A methionine on a loop of the target, a DUF1934 domain-containing protein from Pseudomonas, lay beside the second helix of a 63-residue minibinder. Nearby, the binder's first helix crossed a patch of leucines bordered by charged side chains. All structures and changes in binding described here came from computation, not experiment.

Target sequence: MRAHEACDGLKDKKTFIATKNGSPLFETDLITVDNQSTYIIIEGSYRLGFREGQSIRLVIDRSTPDGEQTFVPNQRLREVFYLSMAGKHYAKAGTFNSTLDNINLKYRLNFKLTFNTHAEDIEVDLVIP

Starting binder: MSEEDRELVEILEKIGSAILLILIEREREAARRGESEDSEEDIILYAILQIIKNEIDAIEEAN

Predicted starting complex, target first:
């Protein structure tokens, strides 16, 4: 009966929103989080098994300080992959902003990265509540 | 596009999508093990995926 109860259910939902070159790429709630001891693997997946199937996977060190930083491969945010029928593309430059609550396993990230393929700028905003 | 071309694209899409799923799962497992370099098997699978994608594009662009 109360709006609070419906909103609370939505607040507990993982979100993953990706854009490419300023246009929508995909949005998904099919998000996997693999909590390793020193790093976290997060992947958002869209329409796997179909021609439009896509995923974006990232690996981030748990020691990454909160806030905005420059993306340097193999440091802090170690790697970001974009997989599709066109193969594997990987991030080479850009910035990211993260907040890692390692006690409660709650994470917020957004990044703006250029990938190894020409004219491919991908932005992601994700929340693991 | 002819019926034959449409049927071929559908088959190629199914095969390509299955290969992509295999690669995604292999990448998940590699990440869990802390491995970042592609294996020889992965390189071959990505090459096959590229061939499939190129063939689909060629069929569709010709029509």
């Amino acid at each position: 009966m109360r709006a609070h109860e419906a909103c609370d259910g939505l607040k507990d939902k993982k979100t993953f929103i990706a854009t490419k070159n300023g246009s929508p790429l995909f949005e998904t709630d099919l998000i996997t989080v693999d909590n390793q001891s020193t790093y976290i693997i997060i992947e958002g997946s869209y329409r796997l098994g179909f021609r439009e199937g896509q995923s974006i996977r990232l690996v981030i060190d748990r020691s990454t300080p909160d806030g905005e930083q420059t993306f340097v491969p193999n440091q802090r945010l170690r790697e970001v992959f974009y997989l599709s029928m066109a193969g594997k593309h990987y991030a080479k430059a850009g910035t990211f902003n993260s907040t890692l609550d390692n006690i409660n396993l709650k994470y917020r990230l957004n990044f703006k990265l250029t990938f190894n393929t020409h004219a491919e700028d991908i932005e992601v905003d994700l929340v693991i509540p | 596009m002819s019926e034959e071309d449409r049927e071929l694209v559908e088959i190629l899409e199914k095969i390509g999508s299955a290969i992509l799923l295999i690669l995604i799962e292999r990448e998940r497992e590699a990440a869990r093990r802390g491995e970042s370099e592609d294996s020889e098997e992965d390189i071959i699978l990505y090459a096959i995926l590229q061939i499939i994608k190129n063939e689909i594009d060629a069929i569709e662009e010709a029509n």

In round 1, R28Y, L49S and E60R together brought a large predicted loss, and the starting design remained the parent sequence, the best so far. Binder R28 had formed a salt bridge with target E43, L49 had rested against target M85, and E60 had paired with target R51. The variant could not be placed reliably, but its chemistry suggested several problems: tyrosine lacks the charge to pair with E43, serine offers methionine little nonpolar surface, and arginine would repel R51.

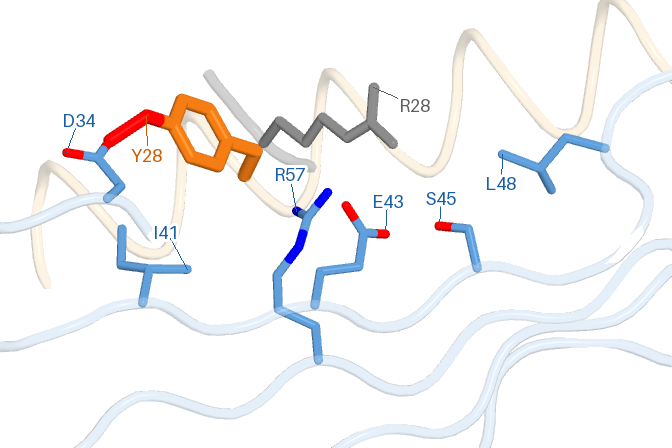
R28Y near target E43 and R57, with the old side chain in gray, the new one in orange and target residues in blue. Each close-up shows one of several predicted models, with close polar atoms joined by dashes; the text goes by what most predictions agree on, which may be fewer bonds.

Round 2 tried I24L, R32Y and L49I, which were expected to hurt badly and were dropped. In the parent sequence, I24 lay against target L48 and L83, R32 paired with target D34, and L49 met target M85. Again no dependable pose emerged. Two of the replacements altered only the branching of a side chain, so shape may have mattered, although the removal of R32's charge could not be excluded.

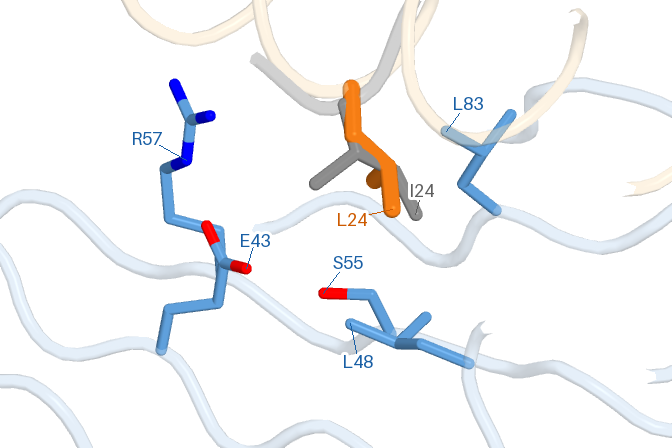
I24L among target L48, R57 and L83.

I24V and A31G made a better predicted binder in round 3, and both entered the parent sequence. Valine kept the contact with target L48 but gave up L83 and a backbone-mediated hydrogen bond with R57. Glycine lost alanine's contact with target I41 and gained a backbone hydrogen bond to Q36. Elsewhere, binder L20 reached target G53, E27 reached F81 and Y46 reached L83, while the bridge from binder R32 to target D34 disappeared. The smaller residues may have let the first helix settle differently, though their contributions were not separated.

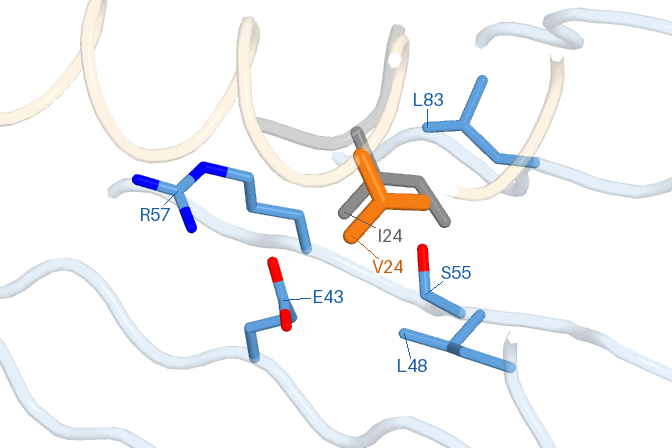
I24V beside target L48 and L83.

Round 4 combined E27I, D38N and Y46Q for a predicted loss, leaving the parent sequence unchanged. Binder E27 and D38 had both formed salt bridges with target K88. Isoleucine lay against target R57, L83 and K88 but could not balance a charge, and asparagine only grazed K88 and Y90. Glutamine at binder position 46 kept K88 and lost L83. The added nonpolar contact apparently did not repay the loss of the acids and the aromatic ring.

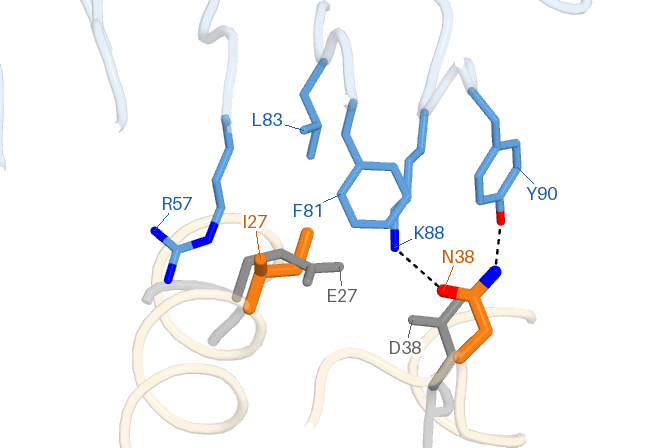
E27I and D38N near target F81, L83, K88 and Y90.

With L49P and K53R, round 5 gave a far poorer predicted binder, which was set aside. Both new residues still touched target M85, although arginine lost lysine's contact with A86. That small difference hardly explained the result. Proline lacks the backbone NH needed for a helical hydrogen bond, so strain in the binder's second helix was a plausible cause.

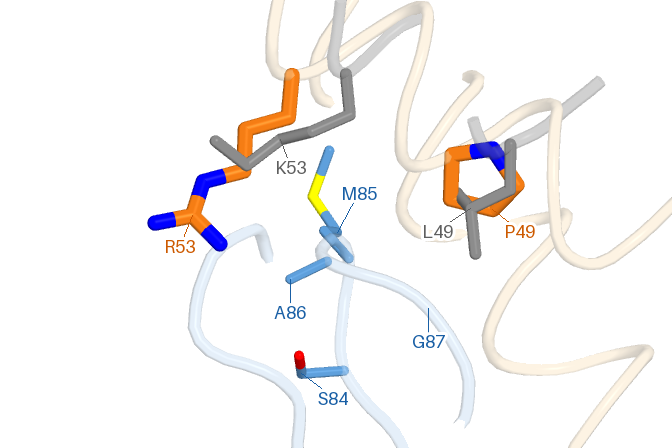
L49P and K53R beside target M85 and A86.

Round 6 introduced G16A, L20V and K53R with essentially no predicted change, and the parent sequence stayed. Alanine turned a glancing contact with target M85 into a firmer one. Valine also met M85, but gave up leucine's contacts with target G53, L83 and S84, while arginine only brushed M85. Binder E27 and R28 gained hydrogen bonds to target R57 and S45, respectively, so gains and losses may have cancelled. The tolerance of K53R here pointed toward proline as the trouble in round 5.

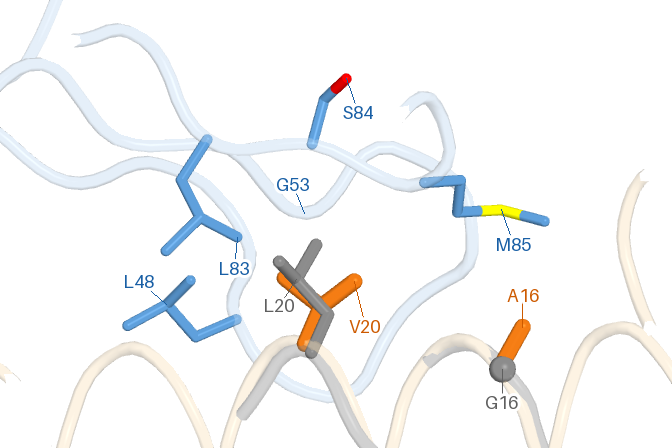
L20V and G16A near target G53, L83, S84 and M85.

The replacements of round 7, E13L, Y46F and K53R, were expected to hurt and were not kept. Leucine still lay along target R51, but without the salt bridge that binder E13 had made. Phenylalanine preserved tyrosine's contacts with target L83 and K88 and added G87, while arginine again drew back from M85 and A86. Since the ring kept its contacts and K53R had been tolerated before, the missing charge pair was the likeliest cause.

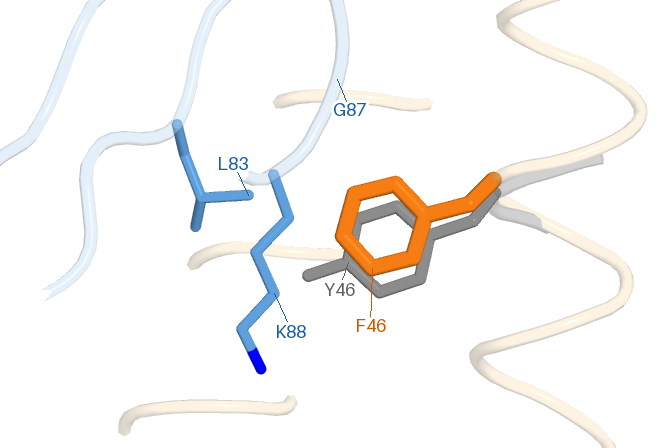
Y46F against target L83, G87 and K88.

K53Y and E61A left predicted binding about level in round 8, so neither was adopted. Tyrosine covered target M85 and A86 much as lysine had, and binder position 61 had no lasting contact with the target in either form. This loop seemed to accept an aromatic ring in place of lysine's long hydrocarbon stem.

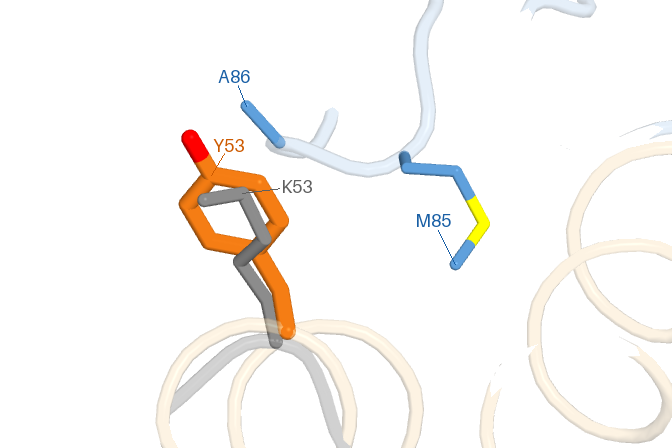
K53Y beside target M85 and A86.

In round 9, E13M and G31A produced a poorer predicted binder and were discarded. Like leucine before it, methionine touched target R51 but could not form a salt bridge. Alanine retained the backbone hydrogen bond to target Q36, so the contacts showed no clear cost there. The result again suggested that R51 needed an acidic partner, though the restored methyl group at binder position 31 may have contributed.

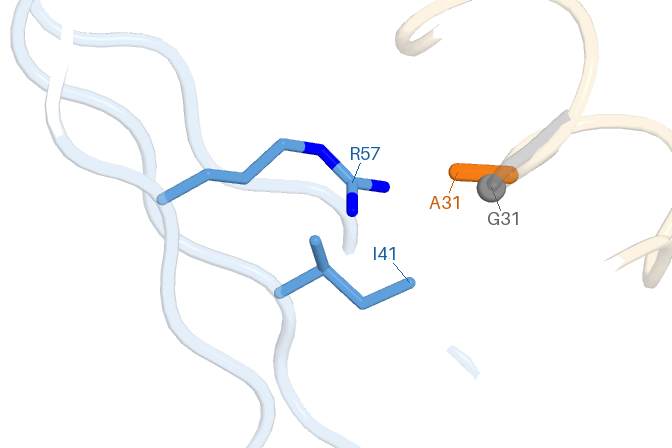
G31A near target I41 and R57.

A large predicted loss followed L21I, E27M and L49V in round 10, and the parent sequence stood. Isoleucine kept target L48 and added G49, methionine kept F81 and K88 but lost the salt bridge to the latter, and valine still met M85. Even new hydrogen bonds from binder S17 and R28 did not offset the damage. Besides the lost charge, the contacts offered little explanation. Isoleucine and valine branch close to the backbone and favor helices less than leucine does, which may have added to the cost.

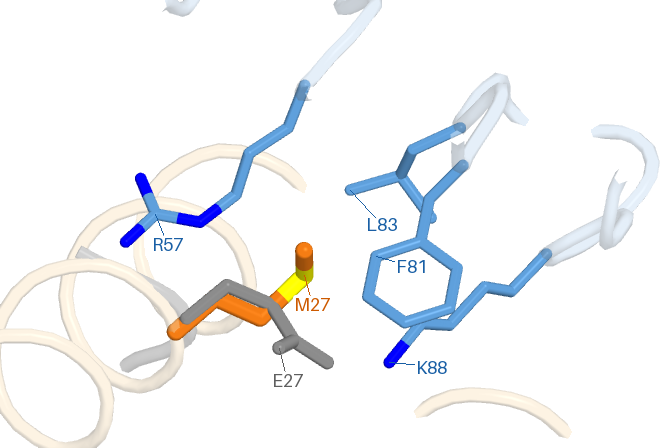
E27M among target R57, F81, L83 and K88.

Round 11 tested L21A, Y46K and L49Y, which were expected to hurt severely and went no further. The original residues had touched target L48, the L83 and K88 pair, and M85, respectively. The variant's placement was too uncertain to read new contacts. Alanine would cover less of L48, lysine would bring a positive charge toward K88, and tyrosine might not fit where leucine had met M85.

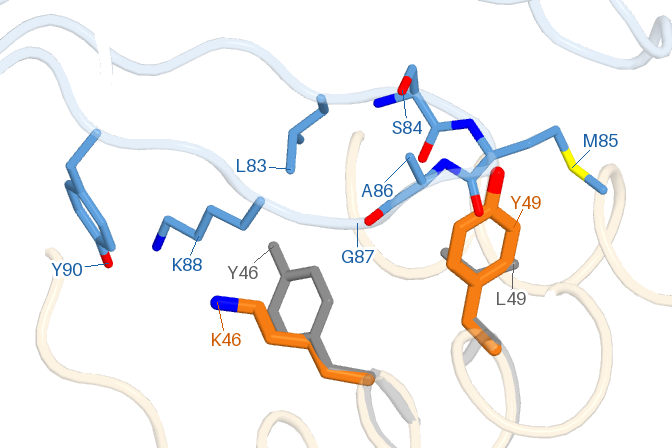
L49Y and Y46K near target L83, M85 and K88, with the variant laid onto the earlier design's pose.

E10A, S17A and A30K yielded a predicted gain in round 12, and all were carried forward. Alanine at binder position 17 stayed against target G49 and F50, although serine's hydrogen bonds to the backbone of F50 and R51 were gone. Position 10 remained clear of the target, and the new K30 came near target K88, a pairing of like charges. These contacts did not explain the gain. Alanine's strong preference for helices could have helped, as could a nonpolar methyl group against the target loop.

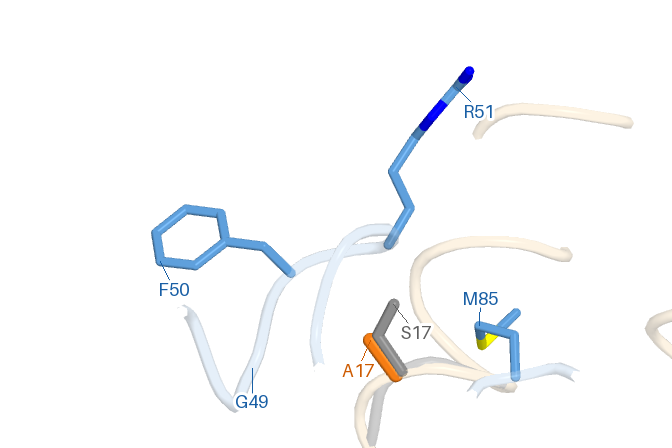
S17A beside target G49, F50 and R51.

Round 13 brought V24A, K53Y and D57M, which were expected to help and joined the parent sequence. Alanine still touched target L48, and binder L20 and L21 gained contacts with target L48 and G49, respectively. Tyrosine again covered target M85 and A86, while binder position 57 had no persistent contact before or after. Because K53Y had made little difference in round 8, a closer fit around the smaller residue 24 was an attractive explanation, though an indirect effect of D57M remained possible.

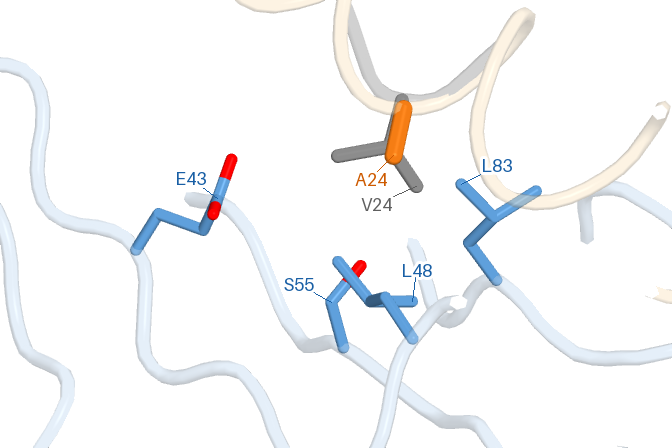
V24A near target L48 and L83.

The variant of round 14, with V9W, E13K and Y53A, was a much poorer predicted binder and was abandoned. Lysine put a positive charge beside target R51 in place of the E13 salt bridge, and the bridge from binder E60 to R51 vanished too. Alanine lost target A86 and scarcely reached M85, and tryptophan found no stable partner where valine had brushed R51. Repulsion and an uncovered loop probably both contributed.

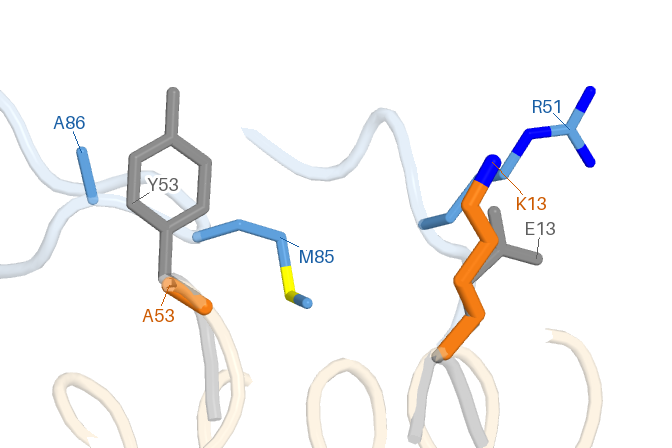
E13K and Y53A near target R51, M85 and A86.

In round 15, A24V, G31A and Q50H gave a predicted loss and were not retained. Valine touched target L83 as well as L48, but the contacts that binder L20 and L21 had gained in round 13 disappeared. Alanine kept the backbone hydrogen bond to target Q36, and histidine lost glutamine's faint contact with A86. This reversal supported the inference that extra bulk at binder position 24, and perhaps 31, held neighboring residues away from the target.

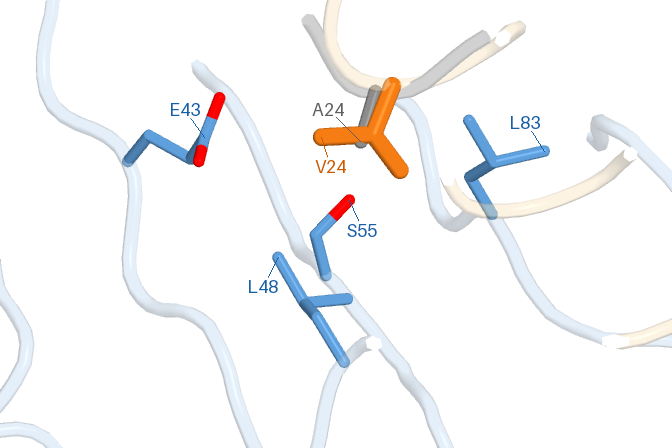
A24V beside target L48 and L83.

A17G, L23F and E60N were expected to hurt greatly in round 16, and the parent sequence was kept. Glycine only skimmed target G49, F50 and M85, where alanine had sat firmly against the first two. Asparagine lost the salt bridge to target R51. Phenylalanine, like leucine, hardly reached target L83, and binder Y46 lost its contact there. A looser first helix and the missing acid were both plausible causes.

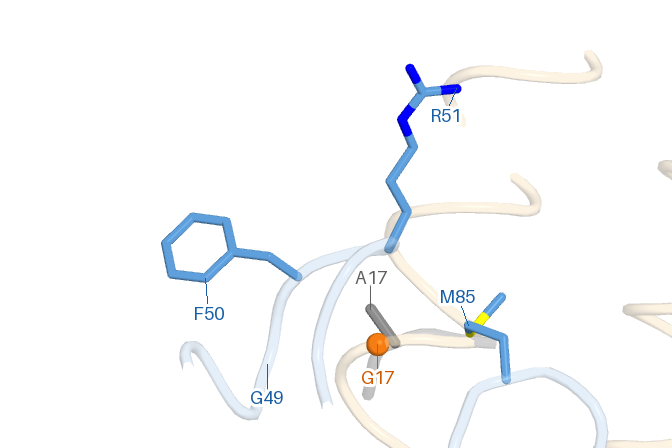
A17G near target G49, F50, R51 and M85.

Round 17 made I52T and I56L, with no appreciable predicted effect, and neither was taken up. Binder position 52 stayed off the target, and leucine at 56 brushed target R51 and M85 as lightly as isoleucine had. Both positions appeared peripheral to the interface.

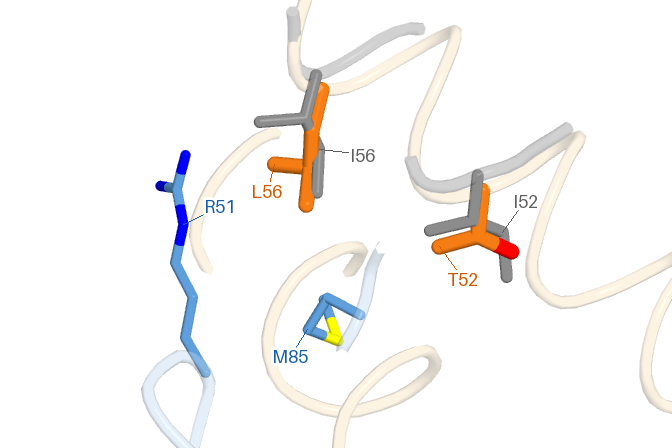
I56L and I52T near target R51 and M85.

The best design was the parent sequence from round 13, carrying E10A, S17A, I24A, A30K, A31G, K53Y and D57M. It was a far better predicted binder than the start, and its interface was modelled with confidence.

Final binder: MSEEDRELVAILEKIGAAILLILAEREREKGRRGESEDSEEDIILYAILQIIYNEIMAIEEAN

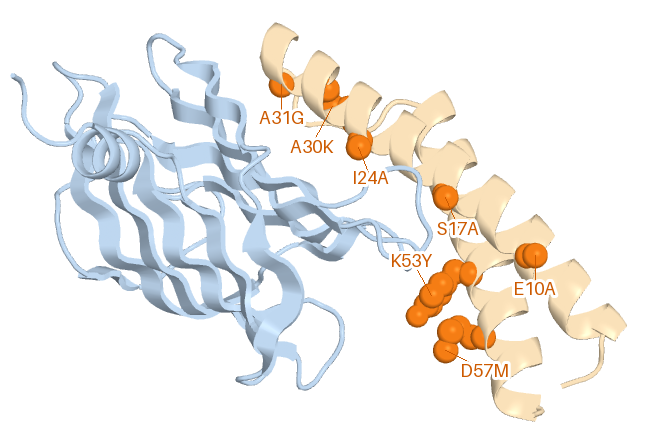
The whole final complex, with the target in pale blue, the binder in pale orange and side chains that differ from the start as orange spheres.

Overall, the predictions favored a first helix with small residues facing the target: alanine at 17 against target G49 and F50, alanine at 24 against L48, and glycine at 31 by Q36. Binder L20 and L21 supplied the larger nonpolar contacts around target L48. On the second helix, the favored residues were tyrosine at 46 against target L83 and K88, leucine at 49 against M85, and tyrosine or lysine at 53 over M85 and A86. Around this core, binder E13 and E60 paired with target R51, E27 and D38 with K88, and R28 with E43.

The predictions disfavored removing or reversing those charges, adding bulk at binder positions 24 and 31, and shrinking 17 to glycine or 53 to alanine. Every variant that replaced binder L49 suffered a large predicted loss. Because replacements always came in groups, these preferences rested on recurring patterns and contacts, and none was established for a residue alone.